# Mutational analysis of a minibinder against a Vibrionales acetyltransferase

The target was an acetyltransferase from Vibrionales, possibly a single domain of the protein.

Target sequence: MEIVQEIDVSELHHKAIEALRNQAFPDSQVSRSYFKQLPHMRALHFQGEQLVGYLGLDYRVVSVGEEIHKVLGVIDFCVDERLCCLIR

Starting minibinder sequence: GEPEIIVVDVDELSDEEIAEVIEEAAKKGKIIIFKFKDGGKIIMYIDKNGNPLFVIPFKNEDQIERVVKAVMKIAILYKLKNKIQ

Structure prediction before any mutation:
Amino acid sequence: MEIVQEIDVSELHHKAIEALRNQAFPDSQVSRSYFKQLPHMRALHFQGEQLVGYLGLDYRVVSVGEEIHKVLGVIDFCVDERLCCLIR
Amino acid sequence: GEPEIIVVDVDELSDEEIAEVIEEAAKKGKIIIFKFKDGGKIIMYIDKNGNPLFVIPFKNEDQIERVVKAVMKIAILYKLKNKIQ
């Protein structure tokens, strides 16, 4: 598994993510690797050359009372159907 | 009433035990907090439609890769248990 900063995401990564994303979200298909905005990082899980798992990751800084907390939000979780079948 | 939050020490669980905890939380529709021995956490919430949401509090960027790897595994195990494709 690789974590890639958005600035380093290649065109091939974008196409692979787009395909996996559209398979996982058939009701929200888009012609790109993200829904509304680019995430800060991508988590990419490959089996060989096949992208089989994907997470979009957003940095957030939030306050709870007077405390400042750093959190990472997970968006666009996608898993390849073949991985799901093989793990059964 | 009964607590709506399930807390587990994830470093002590097998993949099968993690999947069982997720299935139980999904059935009750509640928050799961996975704790790591180093103090890292993964907060998982399963909404009314069965969609998982993950929030990862962190202090150091050094923790991010390990915790994200765990989130990927947990999310895959959840997907397999529910067979929601």

All structures and binding effects described here, however credible, were computed rather than measured.

## 1. I56N + I76V

The mutant I56N + I76V was predicted to bind far worse than its parent, the starting design. Binder I56, on strand 4, had paired its backbone with target L72 and rested against that side chain, while I76, on helix 2, had touched target L83. The mutant could not be placed reliably on the target. A polar asparagine beside a leucine was a plausible cause, although the shortening at position 76 was not tested separately.

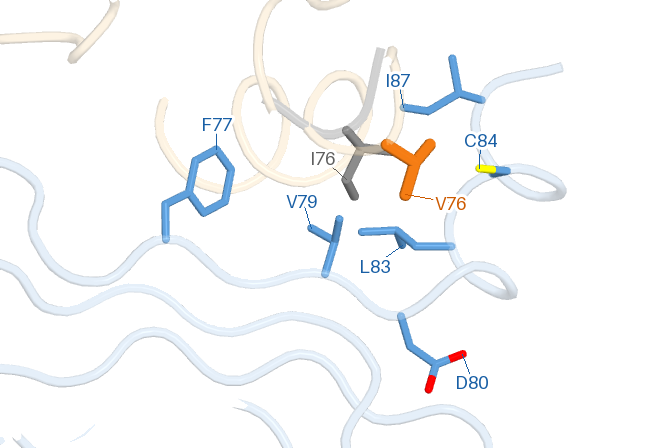
Binder mutation I76V near target V79, L83 and I87, with the old side chain in gray, the new one in orange and target residues in blue. Only one of the repeated predictions is pictured each time, with dashes for its possible hydrogen bonds; the discussion ignores those that don't recur across predictions.

## 2. E65D

With E65D, predicted binding was essentially unchanged. Aspartate lay against target I3 as glutamate had, so this helix 2 position apparently did not need the longer side chain.

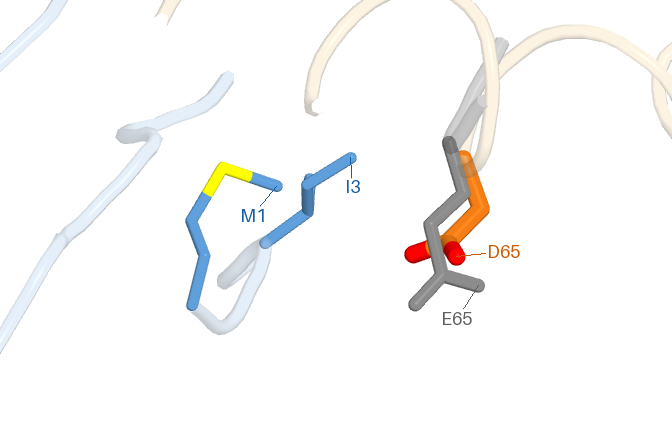
Binder mutation E65D beside target M1 and I3.

## 3. M72D + A75V + L80I

M72D + A75V + L80I was much less likely to bind, by the model. In the parent's helix 2, M72 had reached into a largely nonpolar patch of target M1, A43, H45, G53, Y54 and L55. Binder A75 had met target F77, and L80 had met target C84 and I87. No dependable complex emerged for the mutant. Burying a carboxylate in place of methionine was probably costly, but the two β-branched replacements, which suit helices less well, may have contributed.

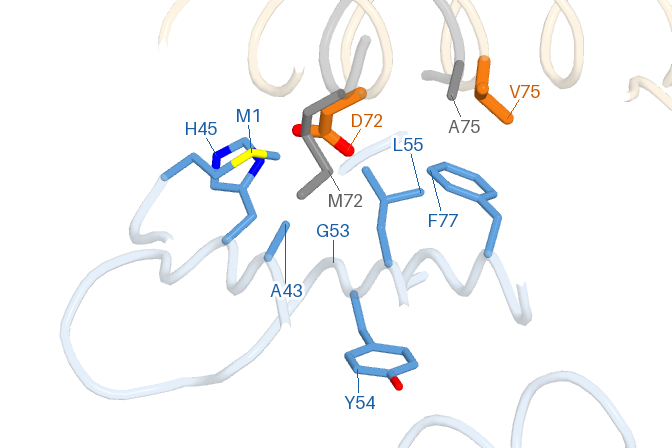
Binder mutations M72D and A75V with target M1, H45, L55 and F77.

## 4. Q85Y

Q85Y ranked about level with the parent. Neither side chain at the binder's last position held a persistent contact with the target, so the aromatic ring had no evident partner.

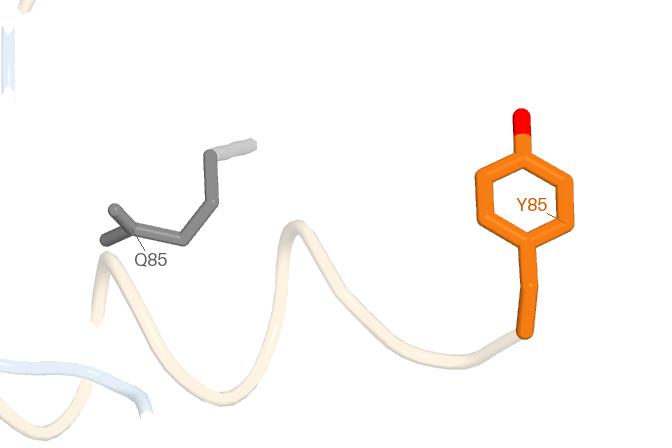
Binder mutation Q85Y, with the old binder laid onto the new pose and no target residue near enough to draw.

## 5. I64L

I64L made no appreciable difference to predicted binding. On helix 2, isoleucine had lain against target Y59 and L72, whereas leucine kept L72 and exchanged Y59 for M41. Either aliphatic shape seemed able to cover this hydrophobic surface.

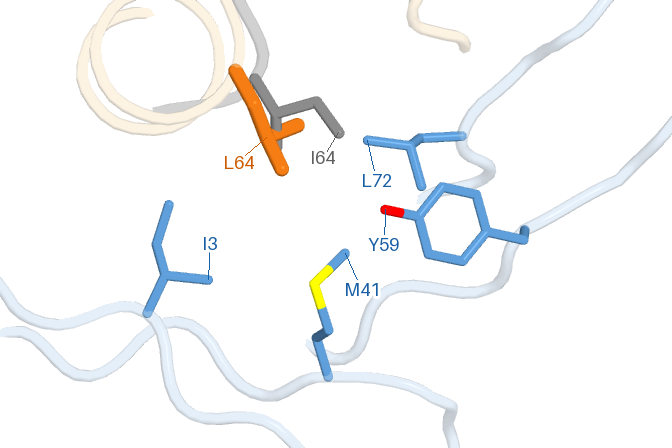
Binder mutation I64L among target I3, M41, Y59 and L72.

## 6. I64L + I76N

The pair I64L + I76N also left predicted binding about where it was. Binder L64 now touched target I3 and L72, and N76 met target V79 instead of L83. Nearby, binder E65 moved from target I3 to M1, while binder I56 and V68 lost target L72 and L57, respectively. The tolerance of asparagine at position 76 suggested, without proving, that I56N had been the more damaging mutation in the first mutant.

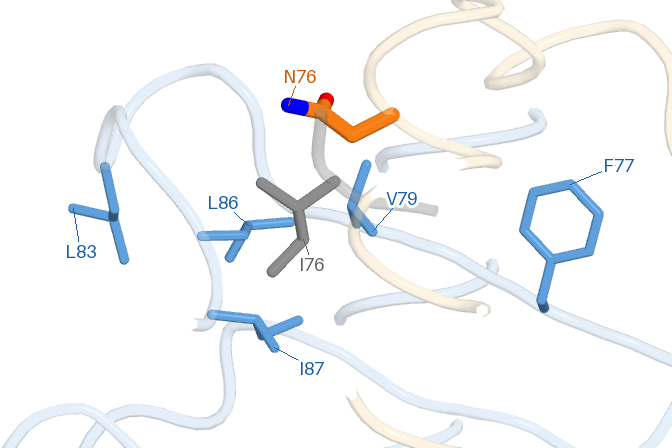
Binder mutation I76N near target F77, V79, L83 and I87.

## 7. P57I

P57I was predicted to boost binding, and the mutant became the parent. Both proline and isoleucine only grazed target K70 and V71. Elsewhere, binder I76 gained target I87 and binder V55 lost target V71, an exchange that hardly explained the result. The benefit may have come from the backbone: proline lacks an amide hydrogen and fits poorly into β-sheets, whereas isoleucine favors them. The mutation could thus have steadied strand 4 between I56 and F58, both of which paired with the target's strand.

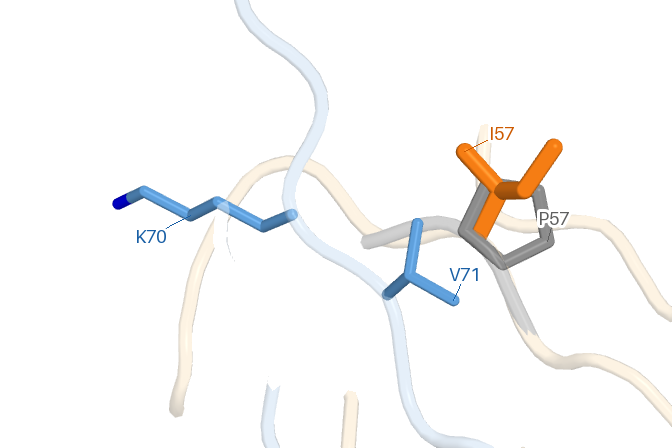
Binder mutation P57I beside target K70 and V71.

## 8. G29D

Predicted binding was unaltered by G29D. This binder loop position had no lasting contact with the target as either glycine or aspartate, and the added charge appeared inconsequential.

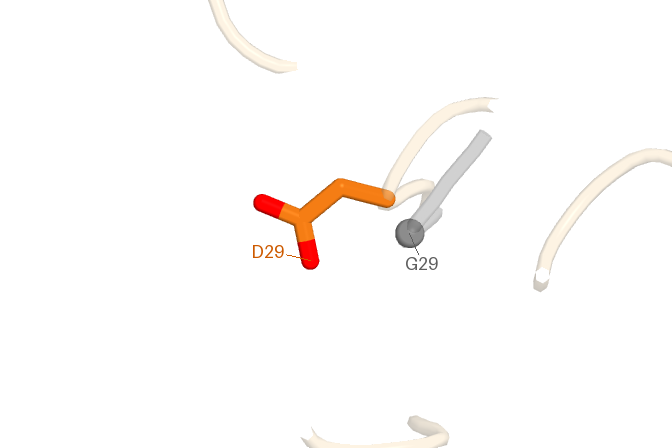
Binder mutation G29D, with no target residue close enough to be shown.

## 9. F54N + K73D

F54N + K73D reduced predicted binding. On strand 4, N54 kept the backbone hydrogen bond and the contact with target V74, but offered a small polar group in place of an aromatic ring. On helix 2, D73 lost the contact that lysine had made with target I87. Binder V71 also left target L55, and new contacts from binder I56, M72 and L80 did not compensate. Both mutations removed nonpolar surface, so either could have been responsible.

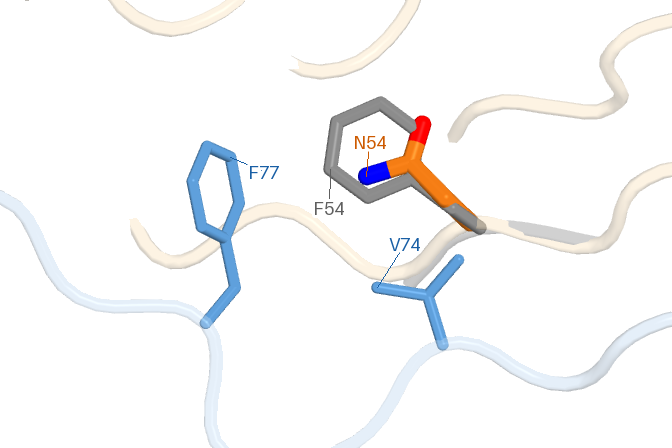
Binder mutation F54N beside target V74 and F77.

## 10. N51E

The N51E mutant was about as likely to bind as the parent, by the model. Neither residue at this strand 4 position engaged the target consistently. Binder P52, K73 and K79 lost their respective contacts with target F77, I87 and V79, which suggested that these were dispensable here.

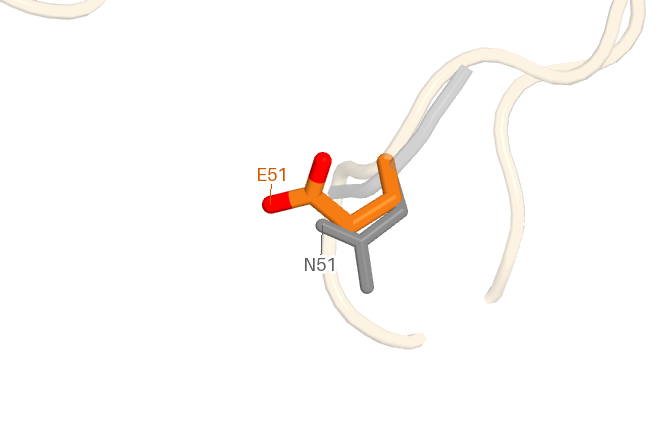
Binder mutation N51E, with no target residue within drawing range.

## 11. F58W + K79R

F58W + K79R ranked worse than the parent. Binder F58 had fitted against target Y59, K70, V71 and L72 while forming a backbone hydrogen bond with K70. Tryptophan lost that bond and the V71 contact, and binder I64 lost target L72. On helix 2, R79 met target F77 and V79 just as lysine had. The contacts therefore pointed toward the larger ring disturbing the strand pairing, although it was not tested alone.

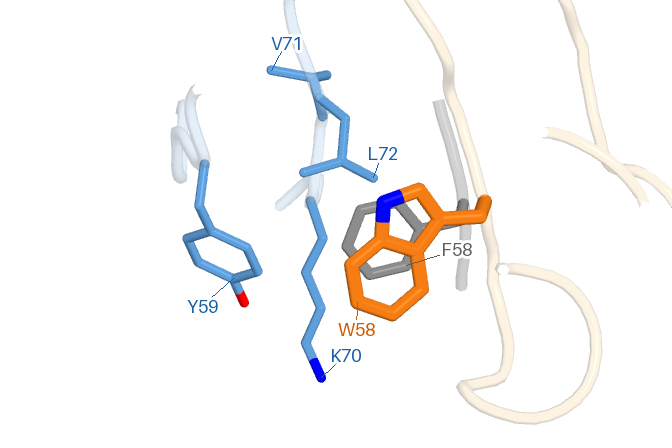
Binder mutation F58W with target Y59, K70, V71 and L72.

## 12. E65W

E65W had little effect on predicted binding. Tryptophan kept the contact with target I3, spread onto target M1 and donated a hydrogen bond to its backbone. These additions, at the possibly flexible end of the target chain, brought no advantage, and position 65 seemed indifferent to both size and charge.

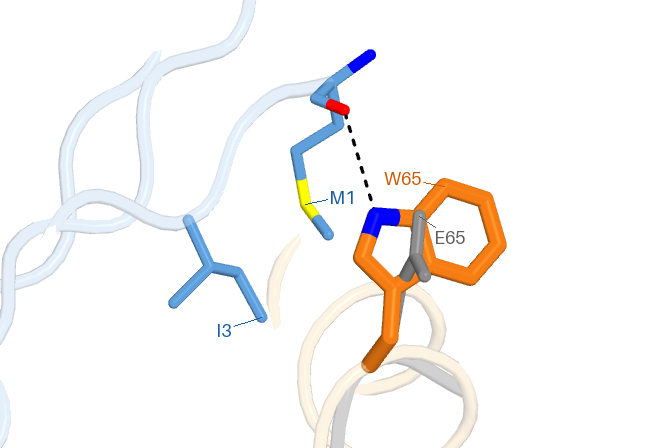
Binder mutation E65W next to target M1 and I3.

## 13. F54W + E61D + A75G

With F54W + E61D + A75G, predicted binding was improved, and all three mutations were carried forward. Binder W54 extended from target V74 onto F77. Its backbone hydrogen bond to V74 was absent from this model but reappeared later. On helix 2, D61 kept glutamate's hydrogen bond to target Y59, settled against that residue and added a salt bridge with target K70.

Binder G75 only brushed target F77, which alanine had contacted directly. Binder V71 and M72 now reached that ring and I64 touched target Y59, while P52 left target F77 and V71 left target L55. Removing the methyl group may have let larger hydrophobic residues close around F77, but the gain could not be assigned to any one mutation.

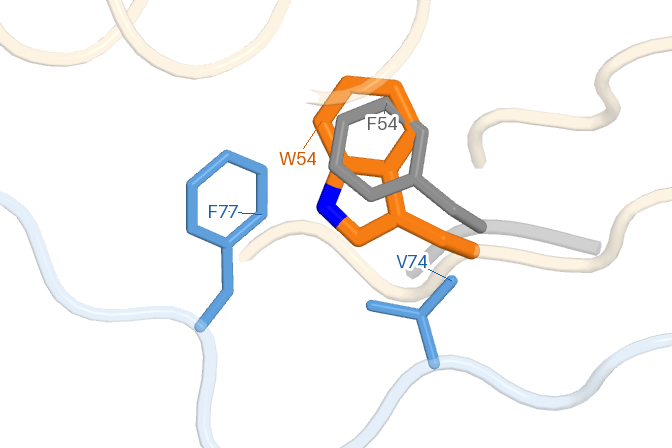
Binder mutation F54W with target V74 and F77.

## 14. K27G + L77R

K27G + L77R was predicted to bind better and became the next parent. Binder loop position 27 remained clear of the target. On helix 2, leucine had made no sustained contact, whereas R77 reached target L86, presumably through the aliphatic part of its long side chain. Binder K79 gained packing and a hydrogen bond to the backbone at target F77, and binder L80 met target E81. These changes made L77R the likelier contributor, though an effect of glycine on the binder's loop could not be excluded.

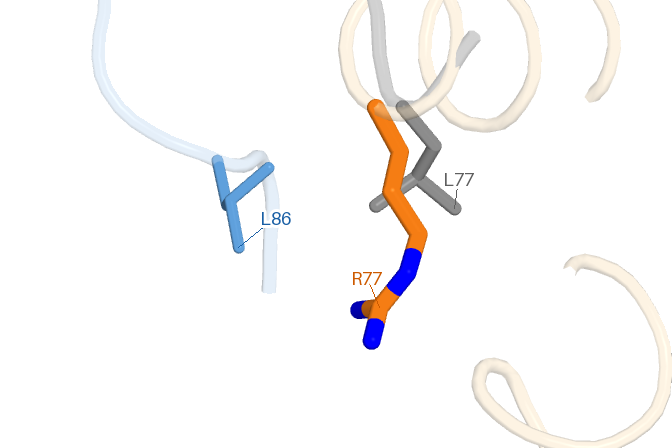
Binder mutation L77R beside target L86.

## 15. V55A + K79L + I84L

V55A + K79L + I84L was predicted to diminish binding. Strand 4 position 55 stayed at the margin of target V71 and L72. Binder L79 still lay on target F77 and V79 but, lacking an amino group, could not bond to the F77 backbone. Binder L84, in the terminal loop, picked up target C84, and binder L80 gained hydrophobic partners. However, binder D61 lost its hydrogen bond to target Y59, and binder K73 and I76 lost target I87 and C84. The added packing may not have repaid the lost hydrogen bonds, and alanine may also have weakened the strand.

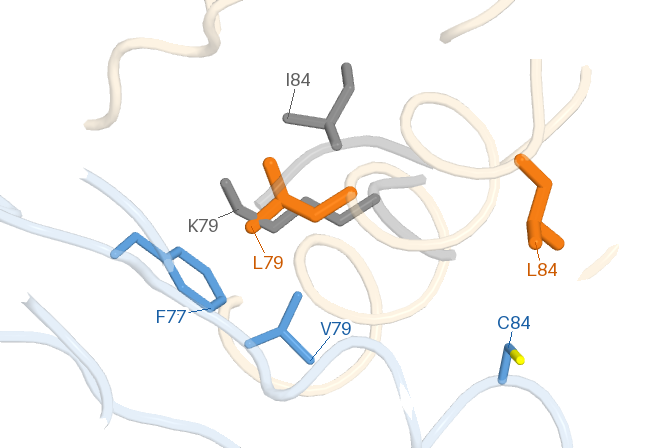
Binder mutations K79L and I84L with target F77, V79 and C84.

## 16. I22V + W54F + K83A

The mutant I22V + W54F + K83A was less likely to bind, by the model. Position 22, on binder helix 1, stayed away from the target, and A83 in the terminal loop gained a contact with target E81. Binder F54 kept its interactions with target V74 but did not reach F77. Although binder P52 returned to that ring, V71 and M72 left it, and K79 lost its hydrogen bond there. This was consistent with tryptophan organizing the cluster around target F77, with the caveat that two other mutations accompanied the reversion.

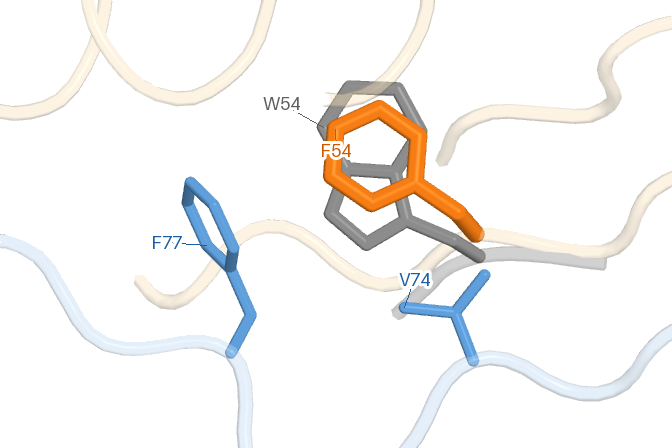
Binder mutation W54F near target V74 and F77.

## 17. V71H + M72Y + K73E

Predicted binding was reduced by V71H + M72Y + K73E, all on helix 2. Binder H71 added target V74 to its contact with F77. Y72 formed a hydrogen bond with target H45 but gave up target A43, Y54 and L55, and E73 lost target I87. Binder V68 and I76 also shed contacts, despite gains elsewhere that included a hydrogen bond from binder Q85 to target Q23. A rigid, polar-tipped ring probably followed the patch less closely than flexible methionine, though the neighboring mutations may have shared the cost.

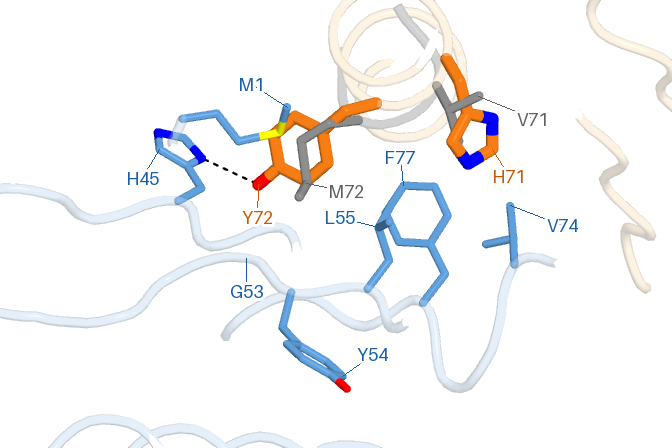
Binder mutations M72Y and V71H with target M1, H45, L55, V74 and F77.

## 18. F58Y + I76R

F58Y + I76R ranked far worse, and the binder shifted on the target. Binder Y58 kept the backbone hydrogen bond with target K70 but lost target V71. Binder I76 had by now been nestled among target H45, V79, C84 and I87; arginine bonded to H45 and kept V79 but lost the others. Binder D61 and K79 lost their hydrogen bonds and R77 left target L86, while N82 and I84 found new partners in target F77 and F35. Since asparagine had been tolerated earlier, arginine's length and charge were more suspect than its polarity, but the tyrosine hydroxyl could also have mattered.

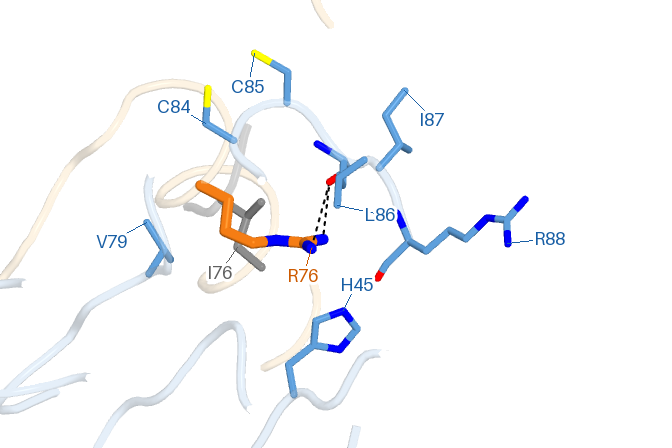
Binder mutation I76R among target H45, V79, C84 and I87.

## 19. F58W + G75M + K79S

F58W + G75M + K79S was predicted to bind much worse. Binder W58 again lacked the backbone hydrogen bond with target K70, and binder I64 again lost target L72. M75 filled the space beside target L55, V74 and F77, while binder W54 lost F77, suggesting that methionine crowded it out. The short S79 still touched target F77 but lost the hydrogen bond and target V79, and binder D61 no longer bonded to target Y59. Disruption at both ends of the interface plausibly accounted for the size of the loss.

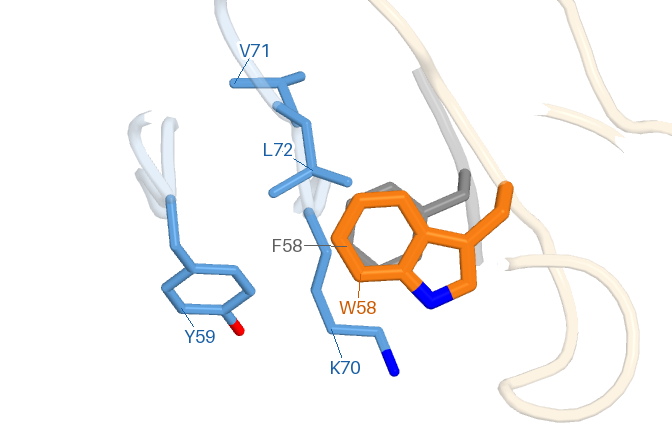
Binder mutation F58W against target Y59, K70, V71 and L72.

## The best design and the preferences of the target

The best design was mutant 14, which carried K27G + F54W + P57I + E61D + A75G + L77R. It was predicted to bind far better than the starting design, and its interface was modelled with confidence.

Final minibinder sequence: GEPEIIVVDVDELSDEEIAEVIEEAAGKGKIIIFKFKDGGKIIMYIDKNGNPLWVIIFKNDDQIERVVKAVMKIGIRYKLKNKIQ

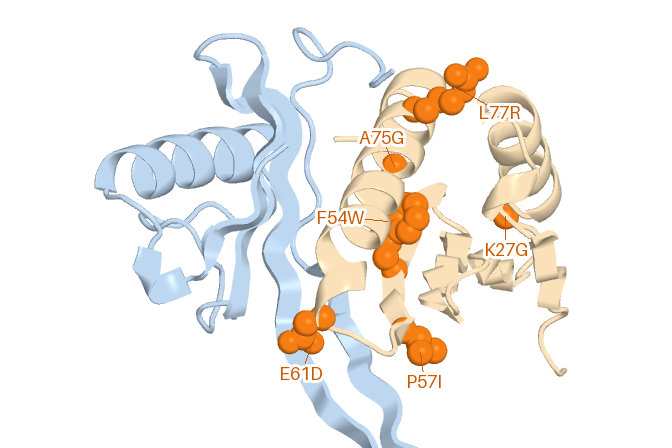
The final complex, with the target in pale blue, the binder in pale orange and side chains that differ from the start as orange spheres.

The predictions favored a binder that paired one strand with the target and covered the adjoining hydrophobic surface with a helix. On the strand, binder W54, I56 and F58 formed backbone hydrogen bonds with target V74, L72 and K70. The preferred side chains were a large aromatic at 54 that reached target F77, an aliphatic residue at 56, isoleucine rather than proline at 57, and phenylalanine at 58.

On the helix, the predictions favored flexible, nonpolar methionine at 72, flanked by hydrophobic residues at 64, 68, 71 and 76, with glycine at 75 leaving room for target F77. Around this core, binder D61 engaged target Y59 and K70, K79 bonded to the target F77 backbone, and the long side chains of K73 and R77 lay on target I87 and L86. Binder positions 29, 51, 65 and 85 accepted the substitutions tried without benefit.

The changes to avoid were asparagine at 54 or 56, larger rings at 58, aspartate or tyrosine at 72, acidic residues at 73, bulk at 75, arginine at 76, and residues at 79 unable to reach and bond to the target backbone. Each appeared only alongside other mutations, so these cautions remained inferences. Overall, the predictions favored intact strand pairing and close packing around target F77 over simply adding contacts.